# Fitting a minibinder to a helical face of a plant SAM domain

A leucine sits in the middle of this site, on a helix that offers two lysines to one side of it and a glutamate to the other. The target is a SAM domain-containing protein from land plants (Embryophyta), possibly just one domain of it, and the binder is a helical miniprotein of 94 residues.

Target sequence: MYTALTLKAESVDNFLQSLGLEKYAITFQAEEVDMAALVHMTDEDLKAIGIPMGPRKKIILALETRI

Starting binder: SLEEEIERLLRELEALFEEAEREFEIAEASSGRREERALRRVARIVEEIIAVIQALVEPLLASDNNDLTDEAIPLIRRVKRFLRRFEAKLRARQ

Predicted starting complex, target first:
Amino acid sequence: MYTALTLKAESVDNFLQSLGLEKYAITFQAEEVDMAALVHMTDEDLKAIGIPMGPRKKIILALETRI
Amino acid sequence: SLEEEIERLLRELEALFEEAEREFEIAEASSGRREERALRRVARIVEEIIAVIQALVEPLLASDNNDLTDEAIPLIRRVKRFLRRFEAKLRARQ
């Protein structure tokens, strides 16, 4: 049996995997970014930690379409 | 094509957004039952807006088209600002 919290947990790793961006997971881990922080990151923040333009657009798109 | 689908959805989103804005202006200029009816029409359009945004996600991600993504993001941001205004209006009336 598993808990509803386990089923609803979202991690940066899972978010990136859903976008095909799992290779950047270590970058977010090194910056100690969790999902609560990620949802507030701007394009400039993503650029500052070294995320390339294409992946940044995918991340921003995914975050913006969360309604 | 994938890009043609995205373009159609973006046009639909823009048209729905403009319609929602017009109805919201009517609600803001109205009171009583007229205000209530206008807000219900906005709610119906908002349901369609949400469905269209959800339909855009996978095609936009799959397209890898920077121009379409650059077109979509500002529109979605304007829509989200409107949705926050609509929610605030509903909350203020409770």

All structures and binding outcomes here come from computation, not from experiment.

In the starting model, that leucine, target L61, meets binder L60, L61 and I73 (both chains have an L61). Binder D64 and D70 pair with target K58 and K57 respectively, while binder R77 and K80 pair with target E64. Each step makes one or more replacements in the template, meaning the best binder so far.

## Step 1: T69P/I73V

In binder helix 3, T69 grazes target K57 and L61, and I73 rests against target I60 and L61. The pair is expected to hurt badly and is discarded.

V73 keeps the same partners, P69 has no lasting contact, and several contacts shift elsewhere. Proline may distort the helix and valine may fill the space less well, but their effects cannot be separated.

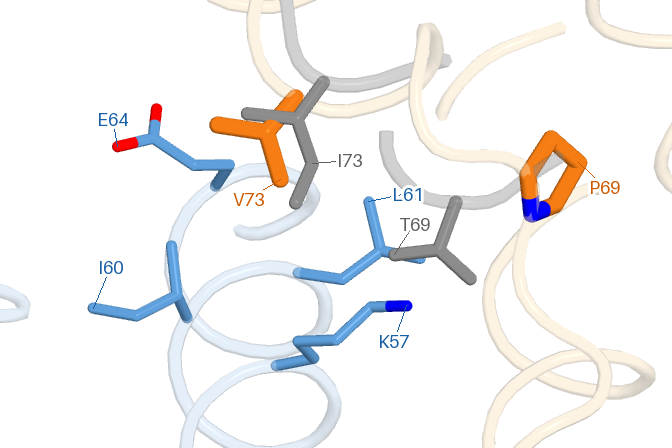
T69P/I73V near target K57, I60, L61 and E64, with old side chains in gray, new ones in orange and target residues in blue. In every panel, a dashed line is a polar contact in that particular model; only those that persist from model to model count as bonds in the text.

## Step 2: D64N

Binder D64, in the loop between helices 2 and 3, forms a salt bridge with target K58. The replacement is predicted to be neutral, so the template keeps aspartate.

N64 hydrogen-bonds to the same lysine, which suggests that an uncharged polar partner is enough here.

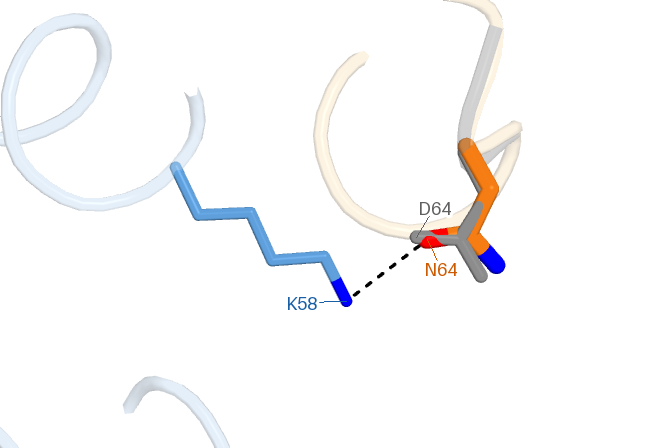
D64N beside target K58.

## Step 3: N66Y/E71Q

Early in binder helix 3, N66 lies against target K57, while E71 has no regular partner on the target. This variant is predicted to bind more tightly and becomes the template.

Y66 covers target M53 and G54 as well as K57, Q71 stays out of the interface, and binder K80 loses some packing against target E64. The broad aromatic ring is the likelier source of the gain, though neither replacement is tested alone.

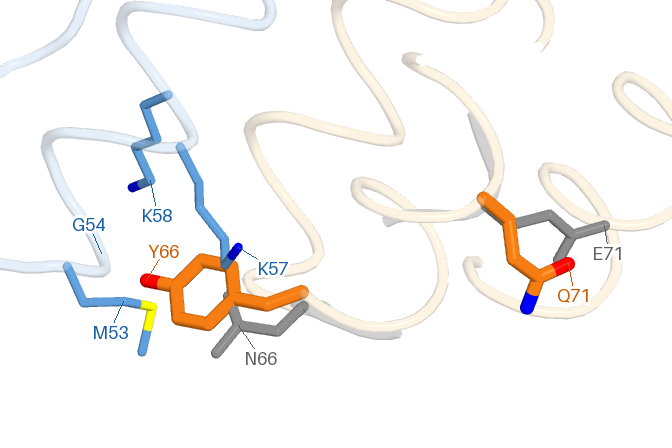
N66Y/E71Q with target M53, G54, K57 and K58.

## Step 4: R77F

R77, in binder helix 3, lies along target E64 and forms a salt bridge with it. Phenylalanine is expected to reduce affinity sharply, and arginine stays.

F77 only brushes the glutamate. A ring cannot offset a carboxylate's charge, and a new hydrogen bond from binder K80 to the backbone of target R66 apparently fails to compensate.

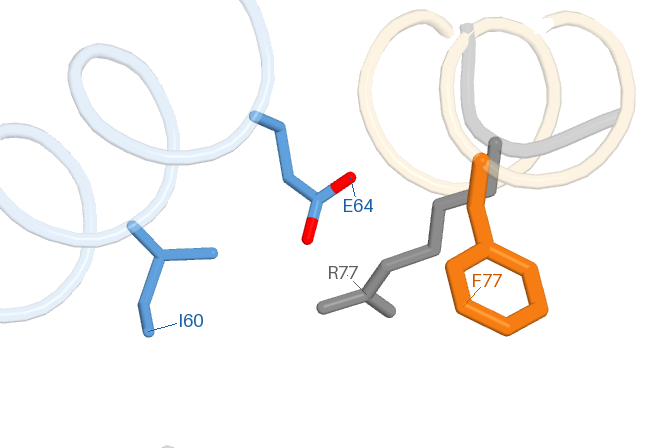
R77F near target I60 and E64.

## Step 5: L61I

Binder L61, in helix 2, nestles among target L19, K58 and L61. Isoleucine performs about equally in silico, leaving the template unchanged.

I61 reaches the same residues, so this patch seems to accept either branching pattern in an aliphatic side chain of this size.

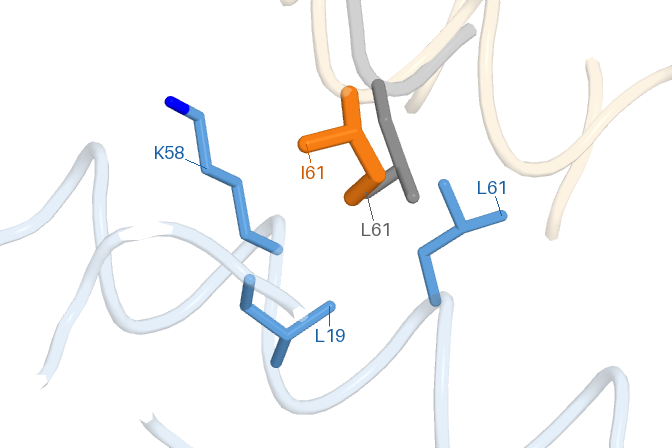
Binder L61I with target L19, K58 and L61.

## Step 6: L60K

Binder L60, also in helix 2, leans on target L61. Lysine is predicted to be strongly deleterious and is not kept.

The complex cannot be modelled reliably, so there are no new contacts to interpret. A plausible cause is the cost of burying a charge against the target's leucine, on a helix that already carries lysines.

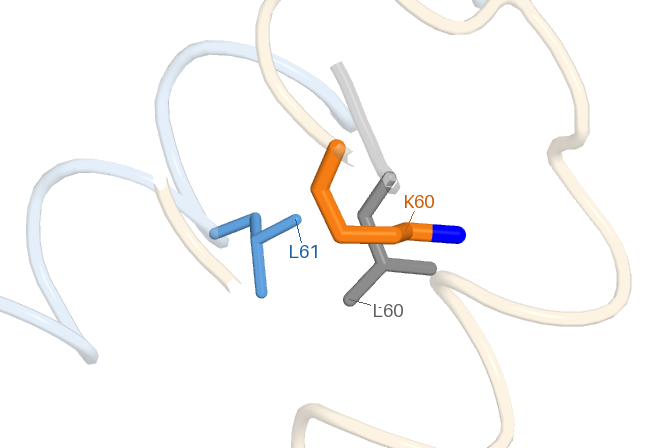
L60K beside target L61.

## Step 7: R40E/I53V

Both positions are in binder helix 2, where R40 makes no sustained target contact and I53 touches target T65 and I67. The pair is predicted to be neutral, and neither is carried forward.

E40 remains unengaged and V53 keeps both partners. The charge reversal probably passes unnoticed because it lies outside the interface.

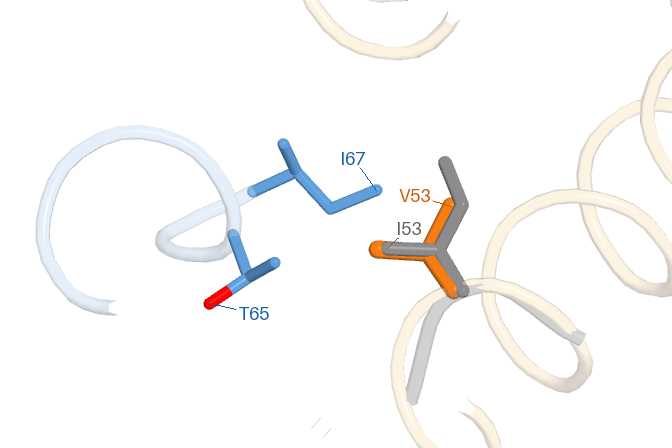
I53V with target T65 and I67.

## Step 8: L61F/D70A

Binder L61 contacts target L19, K58 and L61, and D70 in binder helix 3 forms a salt bridge with target K57. The variant is predicted to bind far more weakly, so the template stands.

F61 keeps its neighbors and adds target A62, and binder T69 settles against target L61, but A70 hardly reaches the lysine. The lost salt bridge, crowding by the ring, or both could be responsible. Touching more residues does not guarantee a better fit.

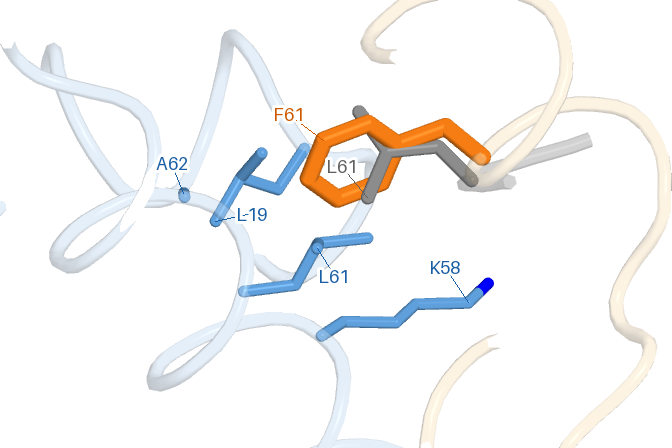
Binder L61F among target L19, K58, L61 and A62.

## Step 9: L61G/D70N

The same binder positions change: L61, seated against target L19, K58 and L61, and D70, paired with target K57. This combination underperforms severely in silico and is dropped.

No trustworthy bound arrangement emerges. Glycine removes a hydrophobic side chain and tends to loosen helices, while asparagine removes a charge, so either may contribute.

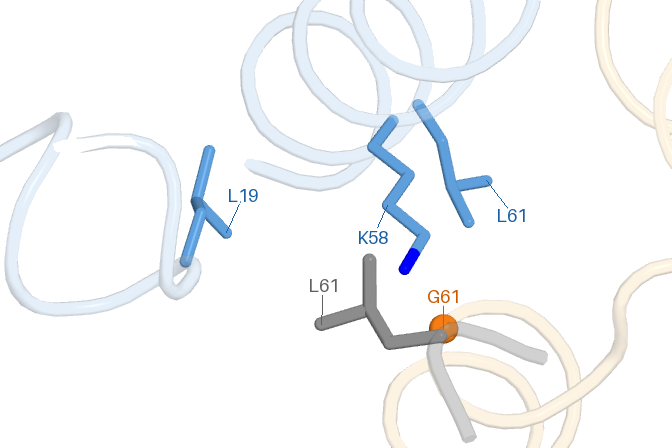
Binder L61G with target L19, K58 and L61.

## Step 10: K80V

K80, in binder helix 3, engages target E64 through a salt bridge and a hydrogen bond to its backbone, and also lies against target I67. Valine is expected to hurt a great deal, and lysine is retained.

V80 only skims those residues, although binder I76 picks up target T65. A short nonpolar side chain can make neither polar interaction, which probably explains the loss.

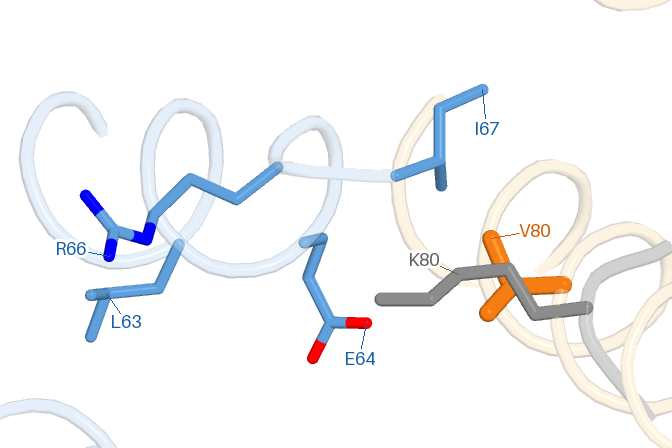
K80V near target L63, E64, R66 and I67.

## Step 11: I53V

Binder I53, which touches target T65 and I67, now changes alone. Predicted binding is essentially the same, and the template keeps isoleucine.

V53 holds both contacts, implying that isoleucine's extra carbon adds little.

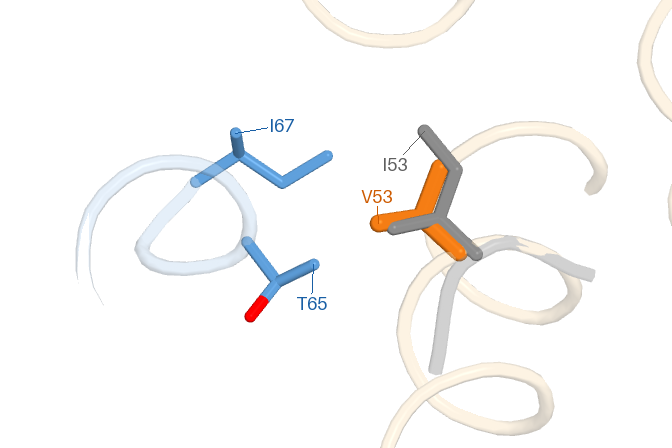
I53V beside target T65 and I67.

## Step 12: S31T

S31 lies in a binder loop and does not engage the target. Threonine is expected neither to help nor to hurt, and is not adopted.

T31 finds no partner either, as suits a conservative change away from the site.

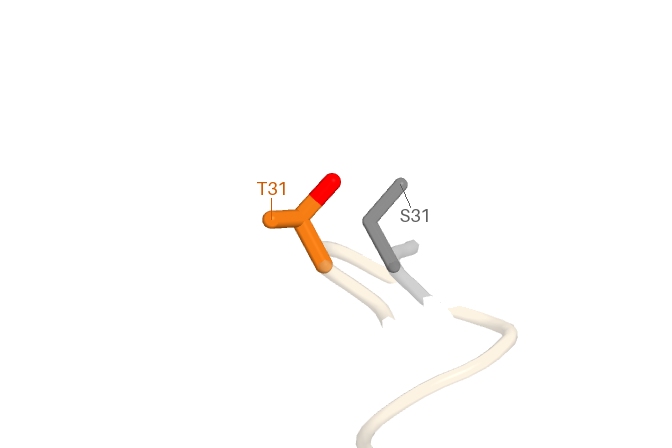
S31T, with no target residue near enough to draw.

## Step 13: I73M

I73, in binder helix 3, sits against target I60 and L61. Methionine is expected to reduce affinity, so isoleucine stays.

M73 keeps those contacts and extends to target E64, against which binder K80 also regains packing. The contacts alone do not explain the decline. Perhaps the stiffer isoleucine fits this surface at a lower cost than a flexible chain.

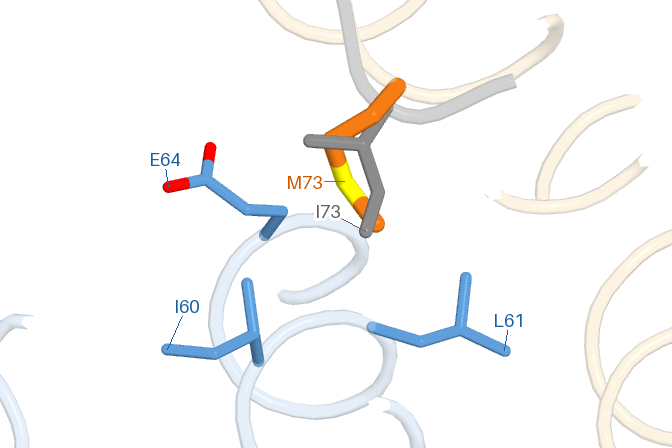
I73M with target I60, L61 and E64.

## Step 14: Q54H

Q54, in binder helix 2, hydrogen-bonds to the backbone of target T65 in the starting model but has no dependable contact in the current template. Histidine is predicted to be beneficial and joins the template.

H54 rests against target I67 and hydrogen-bonds to its backbone. The ring offers both a flat surface and a polar nitrogen, which may help secure the end of the target chain.

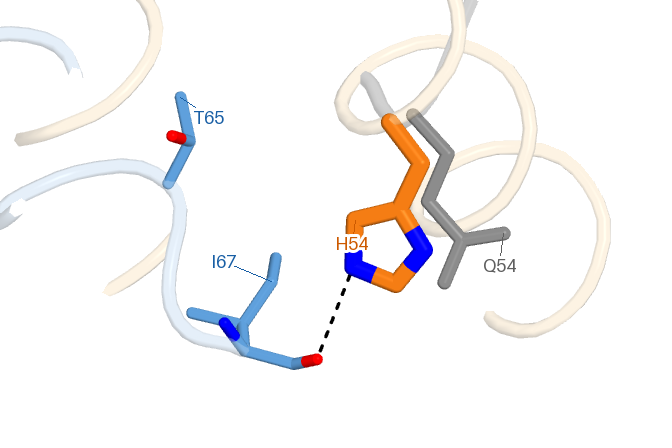
Q54H near target T65 and I67.

## Step 15: I50V/E87D

I50 in binder helix 2 touches target I67, whereas E87 in binder helix 3 has no persistent target partner. The pair makes no clear difference in silico and is left behind.

V50 still meets the target isoleucine and D87 remains free of the target, so shortening both seems to remove nothing essential.

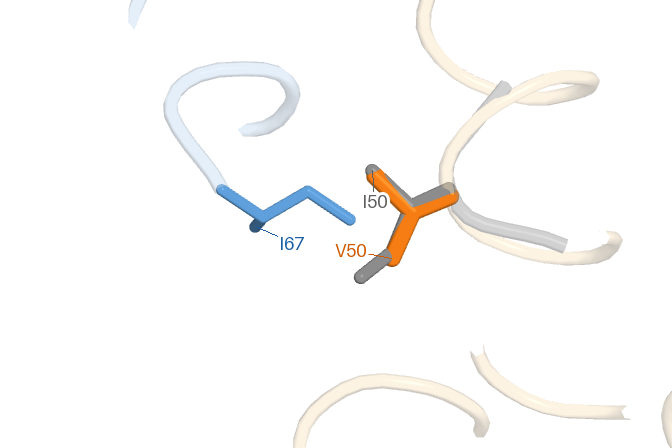
I50V beside target I67.

## Step 16: I53V

Binder I53, still against target T65 and I67, is replaced with H54 now next door. The change is again predicted to be neutral, and the template is unaltered.

V53 preserves both contacts, so tolerance for the smaller residue appears to hold with either neighbor.

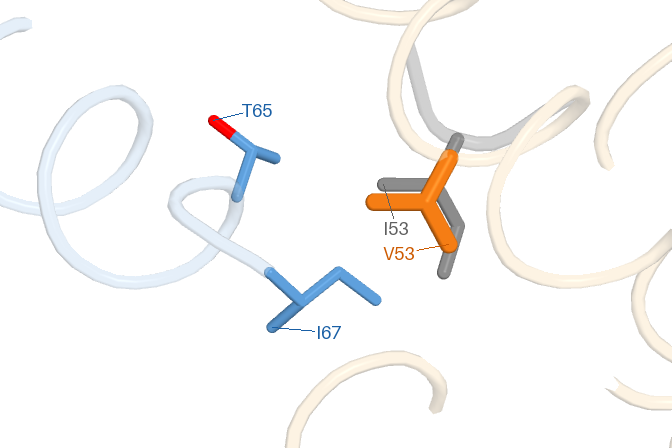
I53V next to target T65 and I67.

## Step 17: I50V

Binder I50, in contact with target I67, is replaced on its own. Affinity is expected to stay about level, and isoleucine remains.

V50 maintains the contact. As in step 15, this edge of the interface seems insensitive to a small loss of bulk.

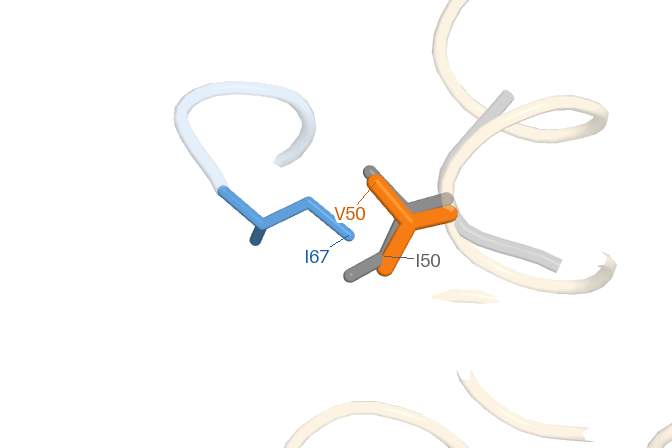
I50V with target I67.

## Step 18: P74A

P74 sits within binder helix 3, between interface residues I73 and R77, without a stable target contact of its own. Alanine outperforms the template in silico and is carried forward.

A74 does not engage the target either. Elsewhere, binder D70 gains packing against target K57, while binder H54 and I73 lose it against target I67 and E64 respectively. These shifts do not clearly explain the gain. Alanine restores the backbone NH that proline lacks, so a more regular helix is a reasonable inference.

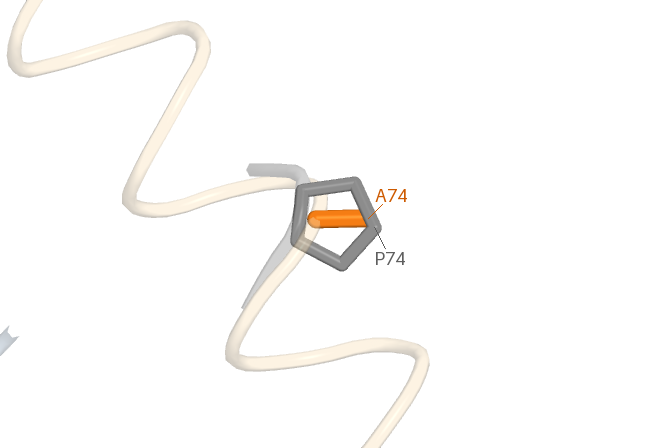
P74A, with no target residue close enough to show.

## What this target wants from a binder

The best design carries Q54H/N66Y/E71Q/P74A. It is predicted to bind much more tightly than the starting binder, and its interface is modelled with confidence.

Final binder: SLEEEIERLLRELEALFEEAEREFEIAEASSGRREERALRRVARIVEEIIAVIHALVEPLLASDNYDLTDQAIALIRRVKRFLRRFEAKLRARQ

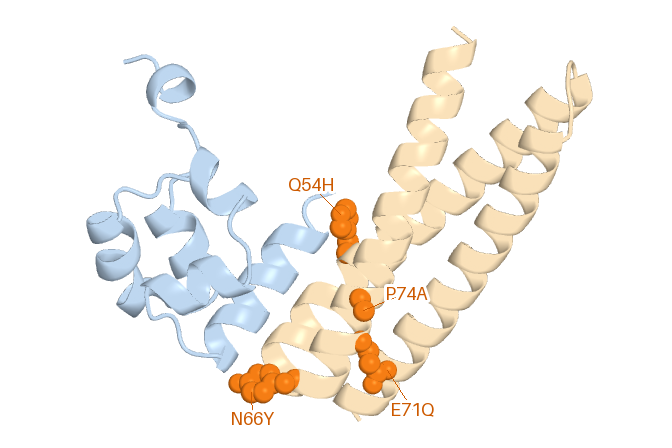
The whole final complex, with the target in pale blue, the binder in pale orange and side chains that differ from the start as orange spheres.

At the center, the predictions favor branched aliphatic side chains around target L61: leucine at binder position 60, leucine or isoleucine at 61, and isoleucine at 73. Toward the target's C-terminus, isoleucine and valine serve equally at binder positions 50 and 53, and histidine is preferred to glutamine at 54. Binder V57 and I76 also line the interface but are never varied.

On the flanks, the predictions favor long, positive side chains at binder positions 77 and 80, facing target E64. Target K58 accepts aspartate or asparagine at binder position 64. Target K57 pairs with binder D70 and, along with target M53 and G54, is covered by binder Y66, though neither binder position is tested in isolation. Within binder helix 3, alanine is preferred to proline at 74.

The predictions argue against lysine at binder position 60, methionine at 73, and nonpolar replacements that give up the salt bridges at 77 or 80. They also disfavor T69P/I73V, L61F/D70A and L61G/D70N as pairs, without showing which member of each does the damage.